Substitutions in a nanobody designed against LolD

The starting design is a 116-residue nanobody (VHH) that sits on a largely hydrophobic surface of LolD, the ATP-binding protein of the bacterial lipoprotein-releasing system.

Target sequence: MAIIQLSNISKTYQETKVPVHALNGISLEIEKEEFTAIVGPSGCGKTTLLNLIGGLDHPSSGRVVLDGTDITRLKDSRLIDFRLHKIGFVFQAYNLIPVLTALENVSFIMQLQGRPEKEIRERARRLLEHVGLGDRMHNRPNELSGGQQQRVAVARALASRPVFVLADEPTANLDSSATARLLDMMAQLNREEGMTFLFSTHDHRVIERARRVITLEDGKVVSDTKSLQYEAR

Starting nanobody: QLQLVESGGGLVQAGGSLRLSCTASGSIVGAGWFRQGPGKEREFVAYIIFINGSTYYADSVKGRFTISRDNAKNTLYLQMNSLKSEDTAVYYCAAMSLRGALLGVWGKGTRVTVSS

Folding the sequences together gives this model.
């Protein structure tokens, strides 16, 4: 069953006299447990598309259905609650709360959900151990490398128990070794935990690991291919 | 979309007090104060997490500054007592919003000058 369903999605920005047609009739589906990259040249619409899937912006026309919910019909307060429970986010800029430790950053999402304190503490610890930061859980972001900060961001994205994770340029600020570790860890979460990942990226190292690659050009899907590894699985 | 407006800065003598205010135009999940002195990098001062009321302070201001909030006015306060010349800086309000997927927003700042 498709976990993300886009039907004739278009997005036009009309802030000036010359409108920008960022997305031009996109229909596609993402299944559970996918490990899928959205790629394309700068300005092709991939960030716009991810923002629409994430409920961070509204389409000009079309429908976005996530886990059976048409989010294009939700009022803002309900959309905020939907994002909190259903979608994990990983951004290029990490977006960790700088005064909180790694443990506190991961715990924060579950506190917003109103989870029991005992559950929050145990899950946050377990997630940080899972991403290889068990010995760093009391460190603040300024005491962590960029790769370590991004691993905290992944743990935070998982803490809410989302149905999928959106990753917008997750490796853009990372060196080669940090990139490889992050991607291997996310691939392991996908294989072992069944977590669905959807990436927006320019990074060939991400593309090489994706089992499905969706290529955008001028706001349209121009290819949608599966890797040989994906089919052998 | 989320806007933060600071006020309350000014000139004060060493040992004096000031109260800074920051009013948010929308829902936030945590907020705090940062400052930038002349020729220095921006540094953390104080933070409060709204859901549980936890507060955090830089070592340099512990015992002298108190962060608080007024939920009815959607306003964050920084009470600054026993001010020192080293506290001279532009003070910035910063907040985190869940609407922007935990993106931070900064105010324009308010100047505090502590004279000897």
């Amino acid at each position: 069953m498709a976990i993300i369903q886009l039907s004739n999605i278009s997005k036009t920005y009309q802030e000036t006299k010359v409108p920008v047609h960022a997305l031009n009739g996109i229909s596609l589906e993402i299944e559970k447990e996918e490990f899928t990259a959205i790629v394309g040249p700068s300005g092709c619409g991939k960030t716009t598309l991810l923002n629409l899937i994430g409920g961070l912006d509204h389409p000009s026309s079309g429908r976005v259905v996530l886990d059976g919910t048409d989010i294009t019909r939700l009022k803002d307060s309900r959309l905020i609650d939907f994002r909190l429970h259903k979608i994990g986010f990983v951004f290029q800029a990490y977006n960790l709360i700088p005064v909180l430790t790694a443990l506190e950053n991961v715990s924060f999402i579950m506190q917003l959900q109103g989870r029991p304190e005992k559950e929050i503490r145990e899950r946050a610890r377990r997630l940080l151990e899972h991403v290889g930061l068990g010995d760093r859980m009391h460190n603040r972001p300024n005491e962590l490398s960029g790769g370590q900060q991004q691993r905290v961001a992944v743990a935070r994205a998982l803490a809410s128990r989302p149905v999928f994770v959106l990753a917008d340029e997750p490796t853009a600020n990372l060196d080669s070794s940090a990139t490889a570790r992050l991607l291997d860890m996310m691939a392991q979460l996908n294989r072992e935990e069944g977590m669905t990942f959807l990436f927006s990226t320019h990074d060939h190292r991400v593309i090489e690991r994706a089992r499905r690659v969706i290529t955008l050009e001028d706001g349209k899907v121009v290819s949608d291919t599966k890797s040989l590894q994906y089919e052998a699985r | 979309q989320l806007q933060l407006v600071e006020s309350g800065g000014g000139l004060v003598q060493a040992g004096g007090s000031l109260r800074l205010s920051c009013t948010a135009s929308g829902s936030i999940v945590g907020a705090g104060w940062f400052r930038q002195g002349p020729g220095k990098e921006r540094e953390f001062v104080a933070y409060i997490i709204f859901i549980n009321g936890s507060t955090y302070y830089a070592d340099s201001v512990k015992g002298r500054f108190t962060i608080s909030r007024d939920n009815a006015k959607n306003t964050l306060y920084l009470q600054m007592n026993s001010l020192k010349s080293e506290d001279t800086a532009v003070y910035y309000c910063a907040a985190m919003s869940l609407r922007g997927a935990l993106l931070g927003v900064w105010g324009k700042g308010t100047r505090v000058t502590v004279s000897s």

Every structure and binding effect here is computed, not measured. Residues are numbered sequentially along each chain, without an antibody numbering scheme.

The binder's Phe34, Phe44, Tyr47, Tyr56 and Met96 cover a target loop from Ile97 to Leu100. Its Val29, Ile49, Ile51, Leu98 and Leu102 lie against target helices, around Ile80, Phe108 and Leu112. Its Ala101 reaches the target's strand residues Phe89 and Phe91.

1. The binder's Val29 rests against the target's helical Phe108 and Leu112. Imagine a variant that differs from the starting design only by methionine in place of Val29. How would its affinity compare? Result: Predicted affinity is much lower. No reliable pose emerges, so the new contacts are unknown. A long, flexible chain may fit poorly where compact valine sits.

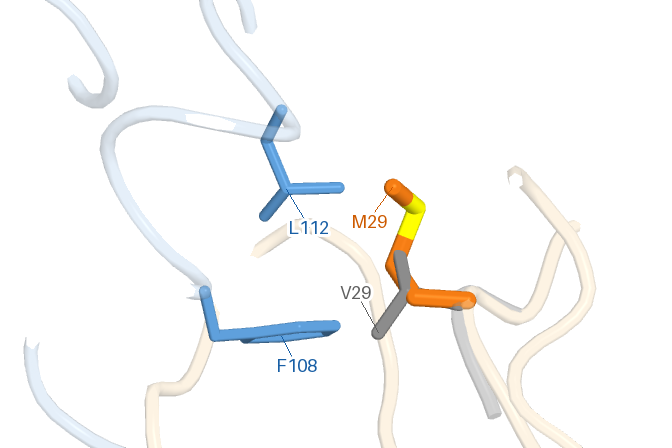
Methionine (orange) in place of Val29 (gray), overlaid on the earlier pose, with the target's Phe108 and Leu112 in blue. The close-ups each come from a single predicted structure, whose polar contacts are dashed; the description keeps to bonds found in a majority of the models.

2. Suppose the running best, still the starting design, acquires leucine in place of Val29, which touches the target's Phe108 and Leu112. Which direction would binding move? Result: Sharply downward, by prediction. The binder's placement is uncertain. Leucine is hydrophobic too, so its extra carbon or different branching is the likelier problem.

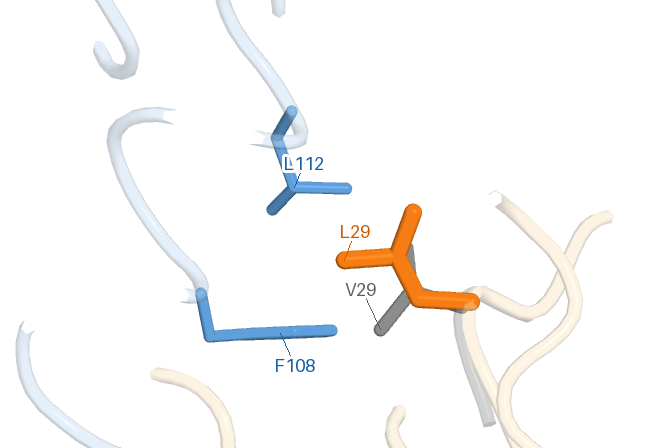
Leucine in place of Val29, overlaid on the earlier pose beside the target's Phe108 and Leu112.

3. The binder's Leu98 nestles among the target's Ile80, Leu84 and Leu112. Is the interaction likely to be reinforced by phenylalanine in place of Leu98? Result: No, it is predicted to be undermined. The ring's contacts cannot be assigned with confidence, but a flat, rigid group may suit this aliphatic cluster less well than leucine.

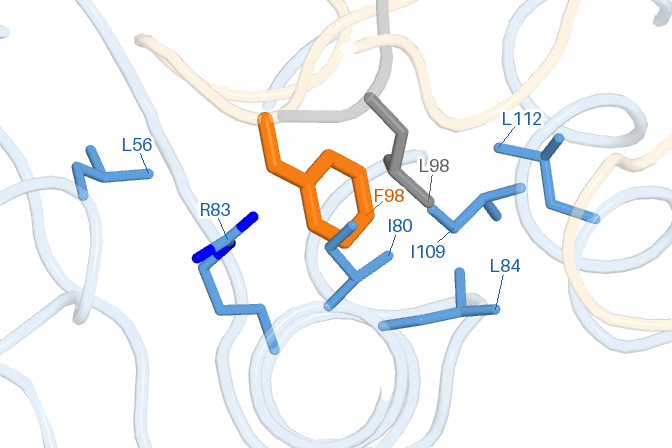
Phenylalanine in place of Leu98, with target residues including Ile80, Leu84 and Leu112.

4. The binder's Ala101 touches the target's Phe89 and Phe91. True or false: a variant with glutamate in place of Ala101 binds less tightly than the running best. Result: True, it is expected to bind far less tightly. No dependable pose is found. Pressing a larger, charged group against aromatic rings would plausibly cost both room and hydration.

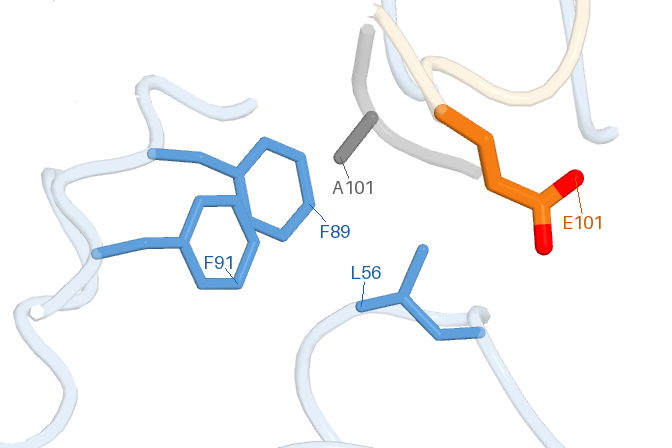
Glutamate in place of Ala101, overlaid on the earlier pose near the target's Leu56, Phe89 and Phe91.

5. The binder's framework residue Tyr47 lies on Ile97 and Val99 of the target loop. Is a variant with leucine in place of Tyr47 a stronger binder? Result: No, it is modelled as much weaker. Its pose is unresolved, though leucine probably cannot cover the loop as the broad ring does.

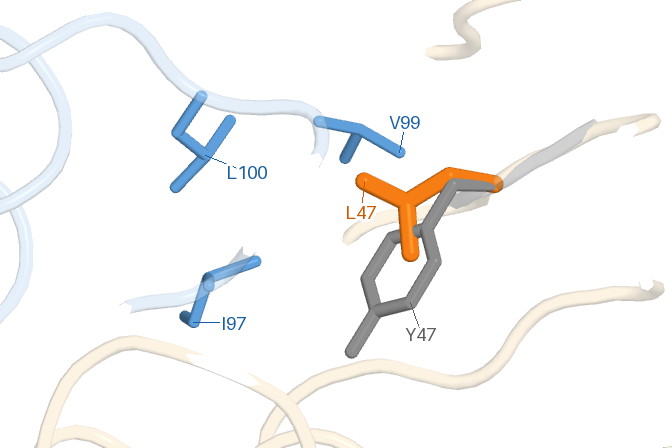
Leucine in place of Tyr47, overlaid on the earlier pose with the target's Ile97, Val99 and Leu100.

6. The binder's Arg99 only grazes the target's Leu56 and Arg83. What does alanine in place of Arg99 do to affinity? Result: It raises predicted affinity, and this variant becomes the running best. Ala99 makes a backbone hydrogen bond to the target's Arg83, and the binder's Leu103 now meets the target's Phe91. Removing a bulky positive group beside another arginine may let the binder's loop settle closer.

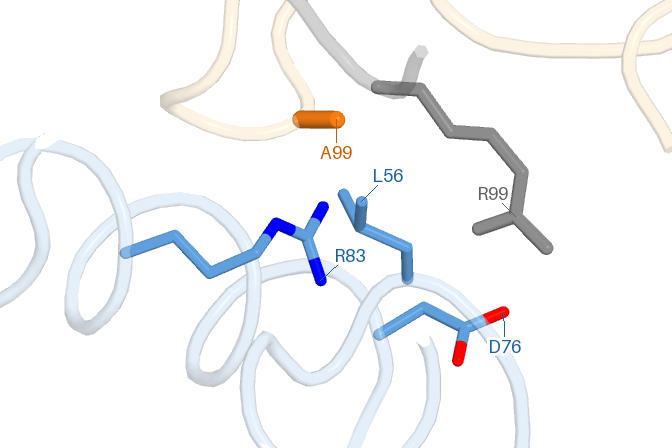
Alanine in place of Arg99, with the target's Leu56, Asp76 and Arg83.

7. Imagine the new running best with valine in place of Ala99, the residue whose backbone bonds to the target's Arg83. How would affinity compare? Result: Computed affinity is lower. Val99 leans on the target's Arg83 and Phe89 but lacks that hydrogen bond. The binder's Gly100 gains a backbone bond to the target's Arg156, while its Leu102 loses contact with the target's Phe108, Ile109 and Arg156. The added bulk seems to shift the loop at a net cost.

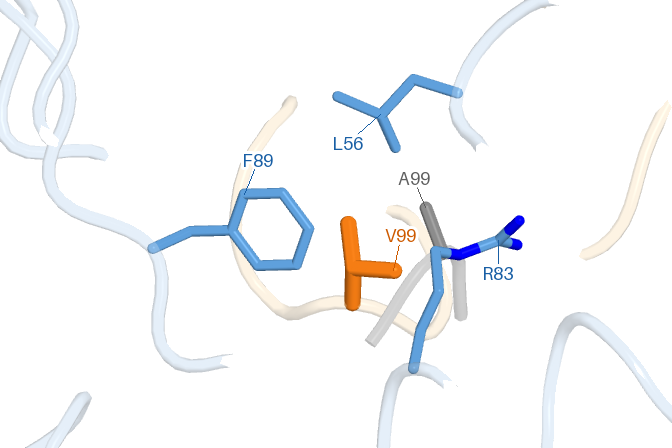
Valine in place of Ala99, with the target's Leu56, Arg83 and Phe89.

8. The binder's Val29 still contacts the target's Phe108 and Leu112. If the running best, now carrying Ala99, acquires leucine in place of Val29, which way would binding move? Result: Steeply downward again in the prediction, with no trustworthy pose. The apparent need for valine's shape survives the change at position 99.

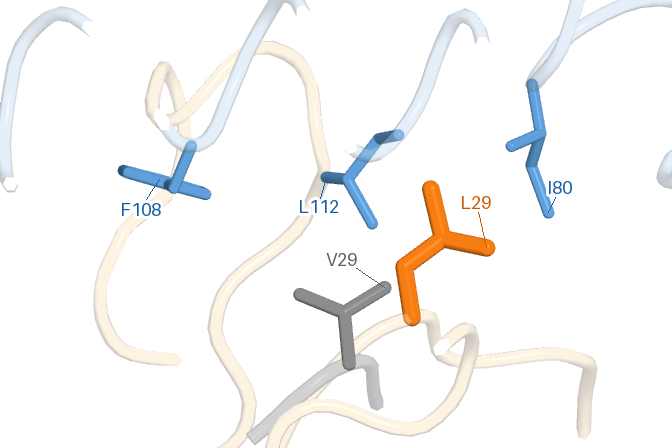
Leucine in place of Val29, with the target's Ile80, Phe108 and Leu112.

9. The binder's Ala99 holds the target's Arg83 through a backbone hydrogen bond. Is the interaction likely to be reinforced by tyrosine in place of Ala99? Result: No, it is predicted to be severely undermined. The variant cannot be placed reliably. Since alanine also outperforms arginine and valine, this position probably needs a small side chain.

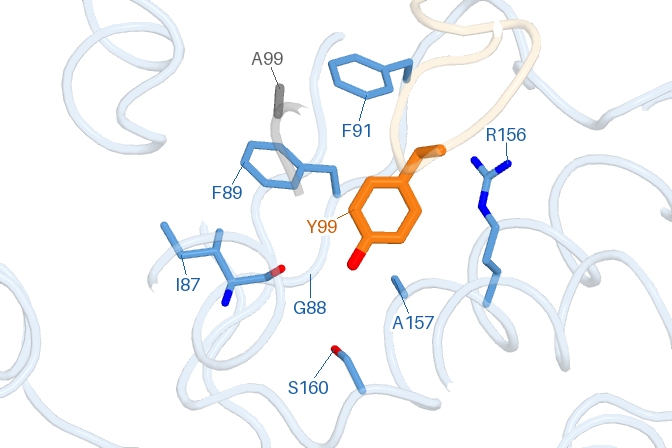
Tyrosine in place of Ala99, overlaid on the earlier pose with target residues including Phe89, Phe91 and Arg156.

10. The binder's Leu102 sits against the target's helical Phe108, Ile109 and Arg156. True or false: glutamine in place of Leu102 makes binding less tight. Result: True, modelled binding is far weaker. The new contacts are uncertain. Glutamine is close to leucine in size, which points to its polar amide as a poor match for this patch.

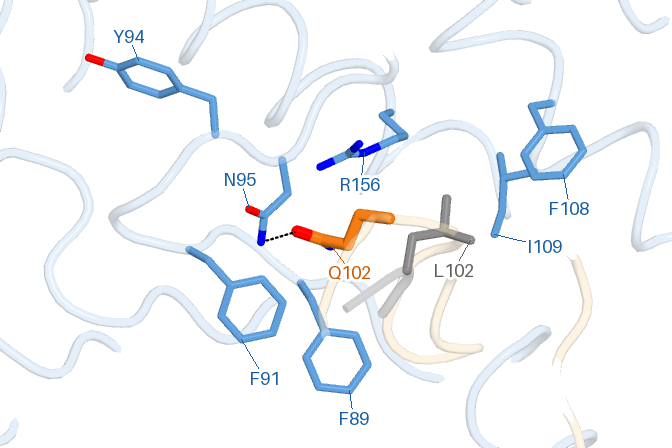
Glutamine in place of Leu102, with target residues including Phe108, Ile109 and Arg156.

11. The binder's Ala101 lies against the target's Phe89 and Phe91. Is a variant with lysine in place of Ala101 a stronger binder? Result: No, it is predicted to be much weaker, and no clear pose emerges. With both charge signs faring badly, the likely trouble is length, or burying any charge here.

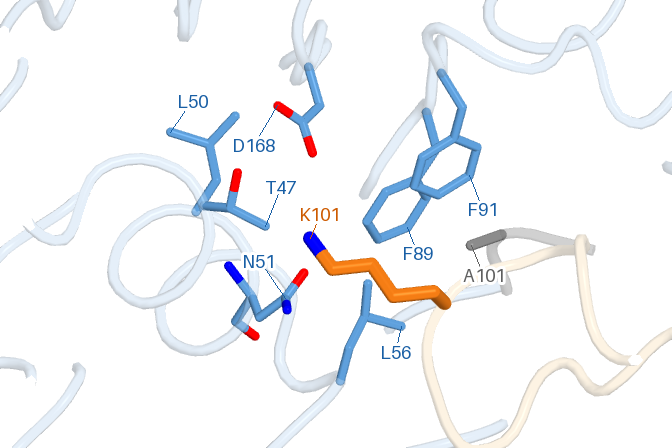
Lysine in place of Ala101, overlaid on the earlier pose with target residues including Leu56, Phe89 and Phe91.

12. The binder's Leu102 touches the target's positively charged Arg156 as well as Phe108 and Ile109. What does aspartate in place of Leu102 do to affinity? Result: It greatly reduces computed affinity. There is no reliable pose to inspect. Any attraction to Arg156 apparently fails to repay the loss of a hydrophobic side chain, consistent with the glutamine variant.

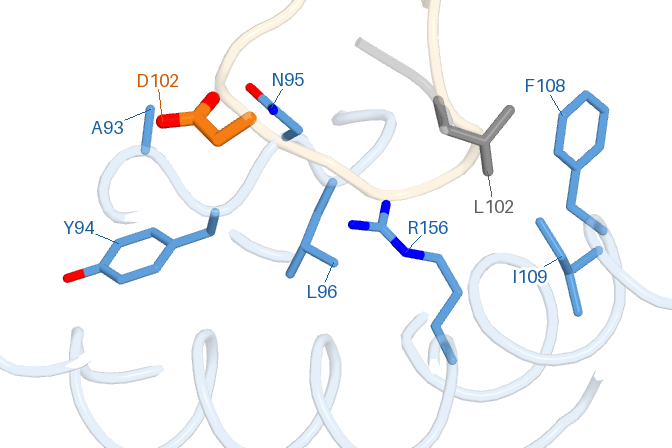
Aspartate in place of Leu102, overlaid on the earlier pose with target residues including Phe108, Ile109 and Arg156.

13. The binder's Leu103 rests on the target's Phe91. Imagine a variant that differs from the running best only by arginine in place of Leu103. How would its affinity compare? Result: Predicted affinity is much higher, making this the running best. Arg103 keeps the Phe91 contact and reaches Asn95 in the target loop, while the binder's Ala99 gains contact with the target's Ile80. Arginine's hydrocarbon stem and polar tip may suit this border between aromatic and polar surface.

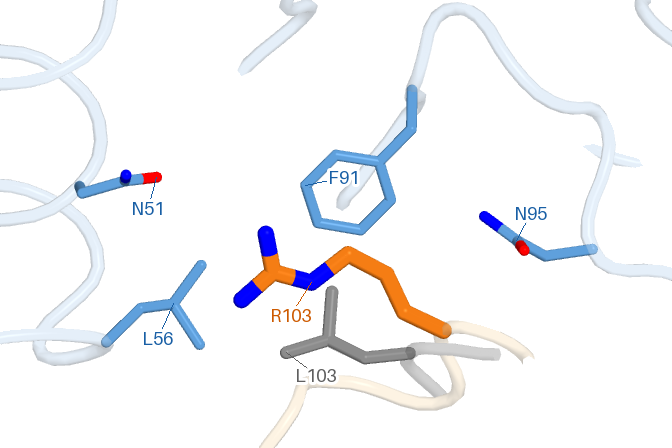
Arginine in place of Leu103, with the target's Asn51, Leu56, Phe91 and Asn95.

14. The binder's Ala101 remains on the target's Phe89 and Phe91. If the running best acquires proline in place of Ala101, which direction would binding move? Result: Far downward, as modelled. Pro101 keeps those partners and adds the target's Leu56. Elsewhere, the binder's Phe34, Ala99 and Arg103 part from the target's Pro98, Ile80 and Phe91, respectively. Proline's ring may distort the loop and unseat the binder, so being nonpolar seems insufficient here.

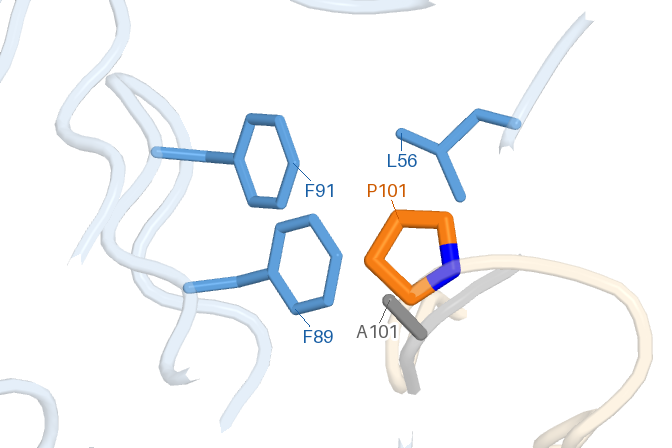
Proline in place of Ala101, with the target's Leu56, Phe89 and Phe91.

15. The binder's Gly104 makes a backbone hydrogen bond to the target's Asn95. Is the interaction likely to be reinforced by glutamate in place of Gly104? Result: Yes, it is predicted to be reinforced, and the substitution joins the running best. Glu104 keeps the same bond, while the binder's Leu102 loses touch with the target's Phe108. These contacts do not explain the gain, though replacing flexible glycine might steady the loop.

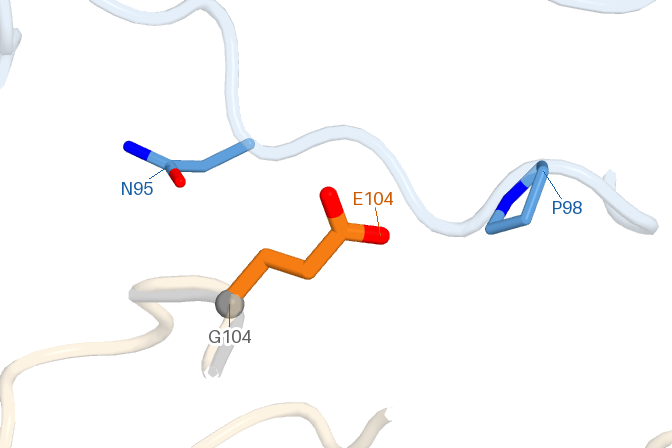
Glutamate in place of Gly104, with the target's Asn95 and Pro98.

16. The binder's Gly100 just brushes the target's Leu56 and Phe91. True or false: a variant with glutamate in place of Gly100 binds less tightly. Result: False; expected binding is roughly equal, and the running best is kept. Glu100 makes the same faint contacts. The binder's Met96 gains the target's Leu96, and its Leu98 gains the target's Leu84 and a backbone bond to Arg83. Its Ile49 and Leu102, however, lose the target's Leu100 and Arg156, respectively. These shifts may cancel out.

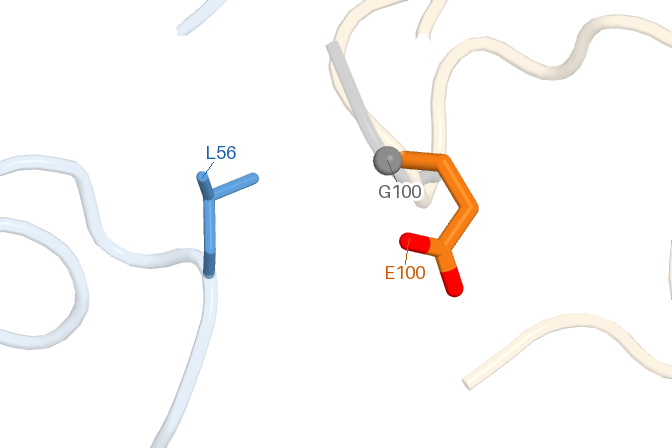
Glutamate in place of Gly100, with the target's Leu56.

The best design overall carries alanine in place of Arg99, arginine in place of Leu103 and glutamate in place of Gly104. It is predicted to bind far better than the starting design, and its interface is modelled with confidence.

Final nanobody: QLQLVESGGGLVQAGGSLRLSCTASGSIVGAGWFRQGPGKEREFVAYIIFINGSTYYADSVKGRFTISRDNAKNTLYLQMNSLKSEDTAVYYCAAMSLAGALREVWGKGTRVTVSS

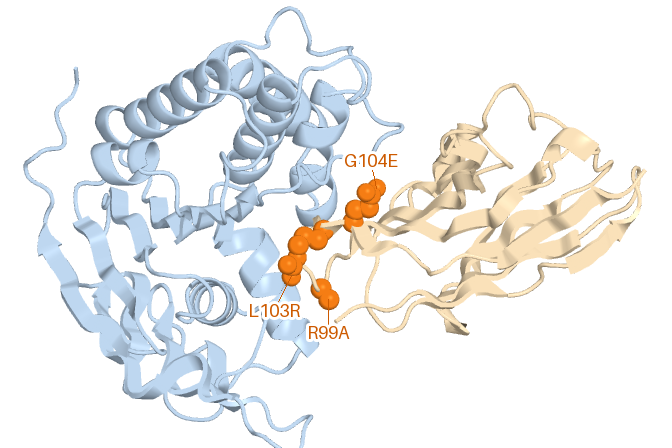
The whole final complex, with the target pale blue, the binder pale orange and the side chains that differ from the start as orange spheres.

Against this target, the predictions favor a closely fitted hydrophobic center with polar residues beside it. On the target's helices, they prefer compact valine at binder position 29 and leucine at 98 and 102. Over the target loop around Ile97 and Val99, they prefer aromatic Tyr47 to leucine. The binder's Phe34, Phe44, Ile49, Ile51, Tyr56 and Met96 also line the interface, though no variant tests them.

Near the target's Arg83, Phe89 and Phe91, the predictions favor small alanines at binder positions 99 and 101. Toward the target's Asn95, they favor arginine at 103 and glutamate at 104, while position 100 accepts glutamate without benefit. They argue against longer side chains at 29, phenylalanine at 98, bulk at 99, charge or proline at 101, and polar replacements at 102.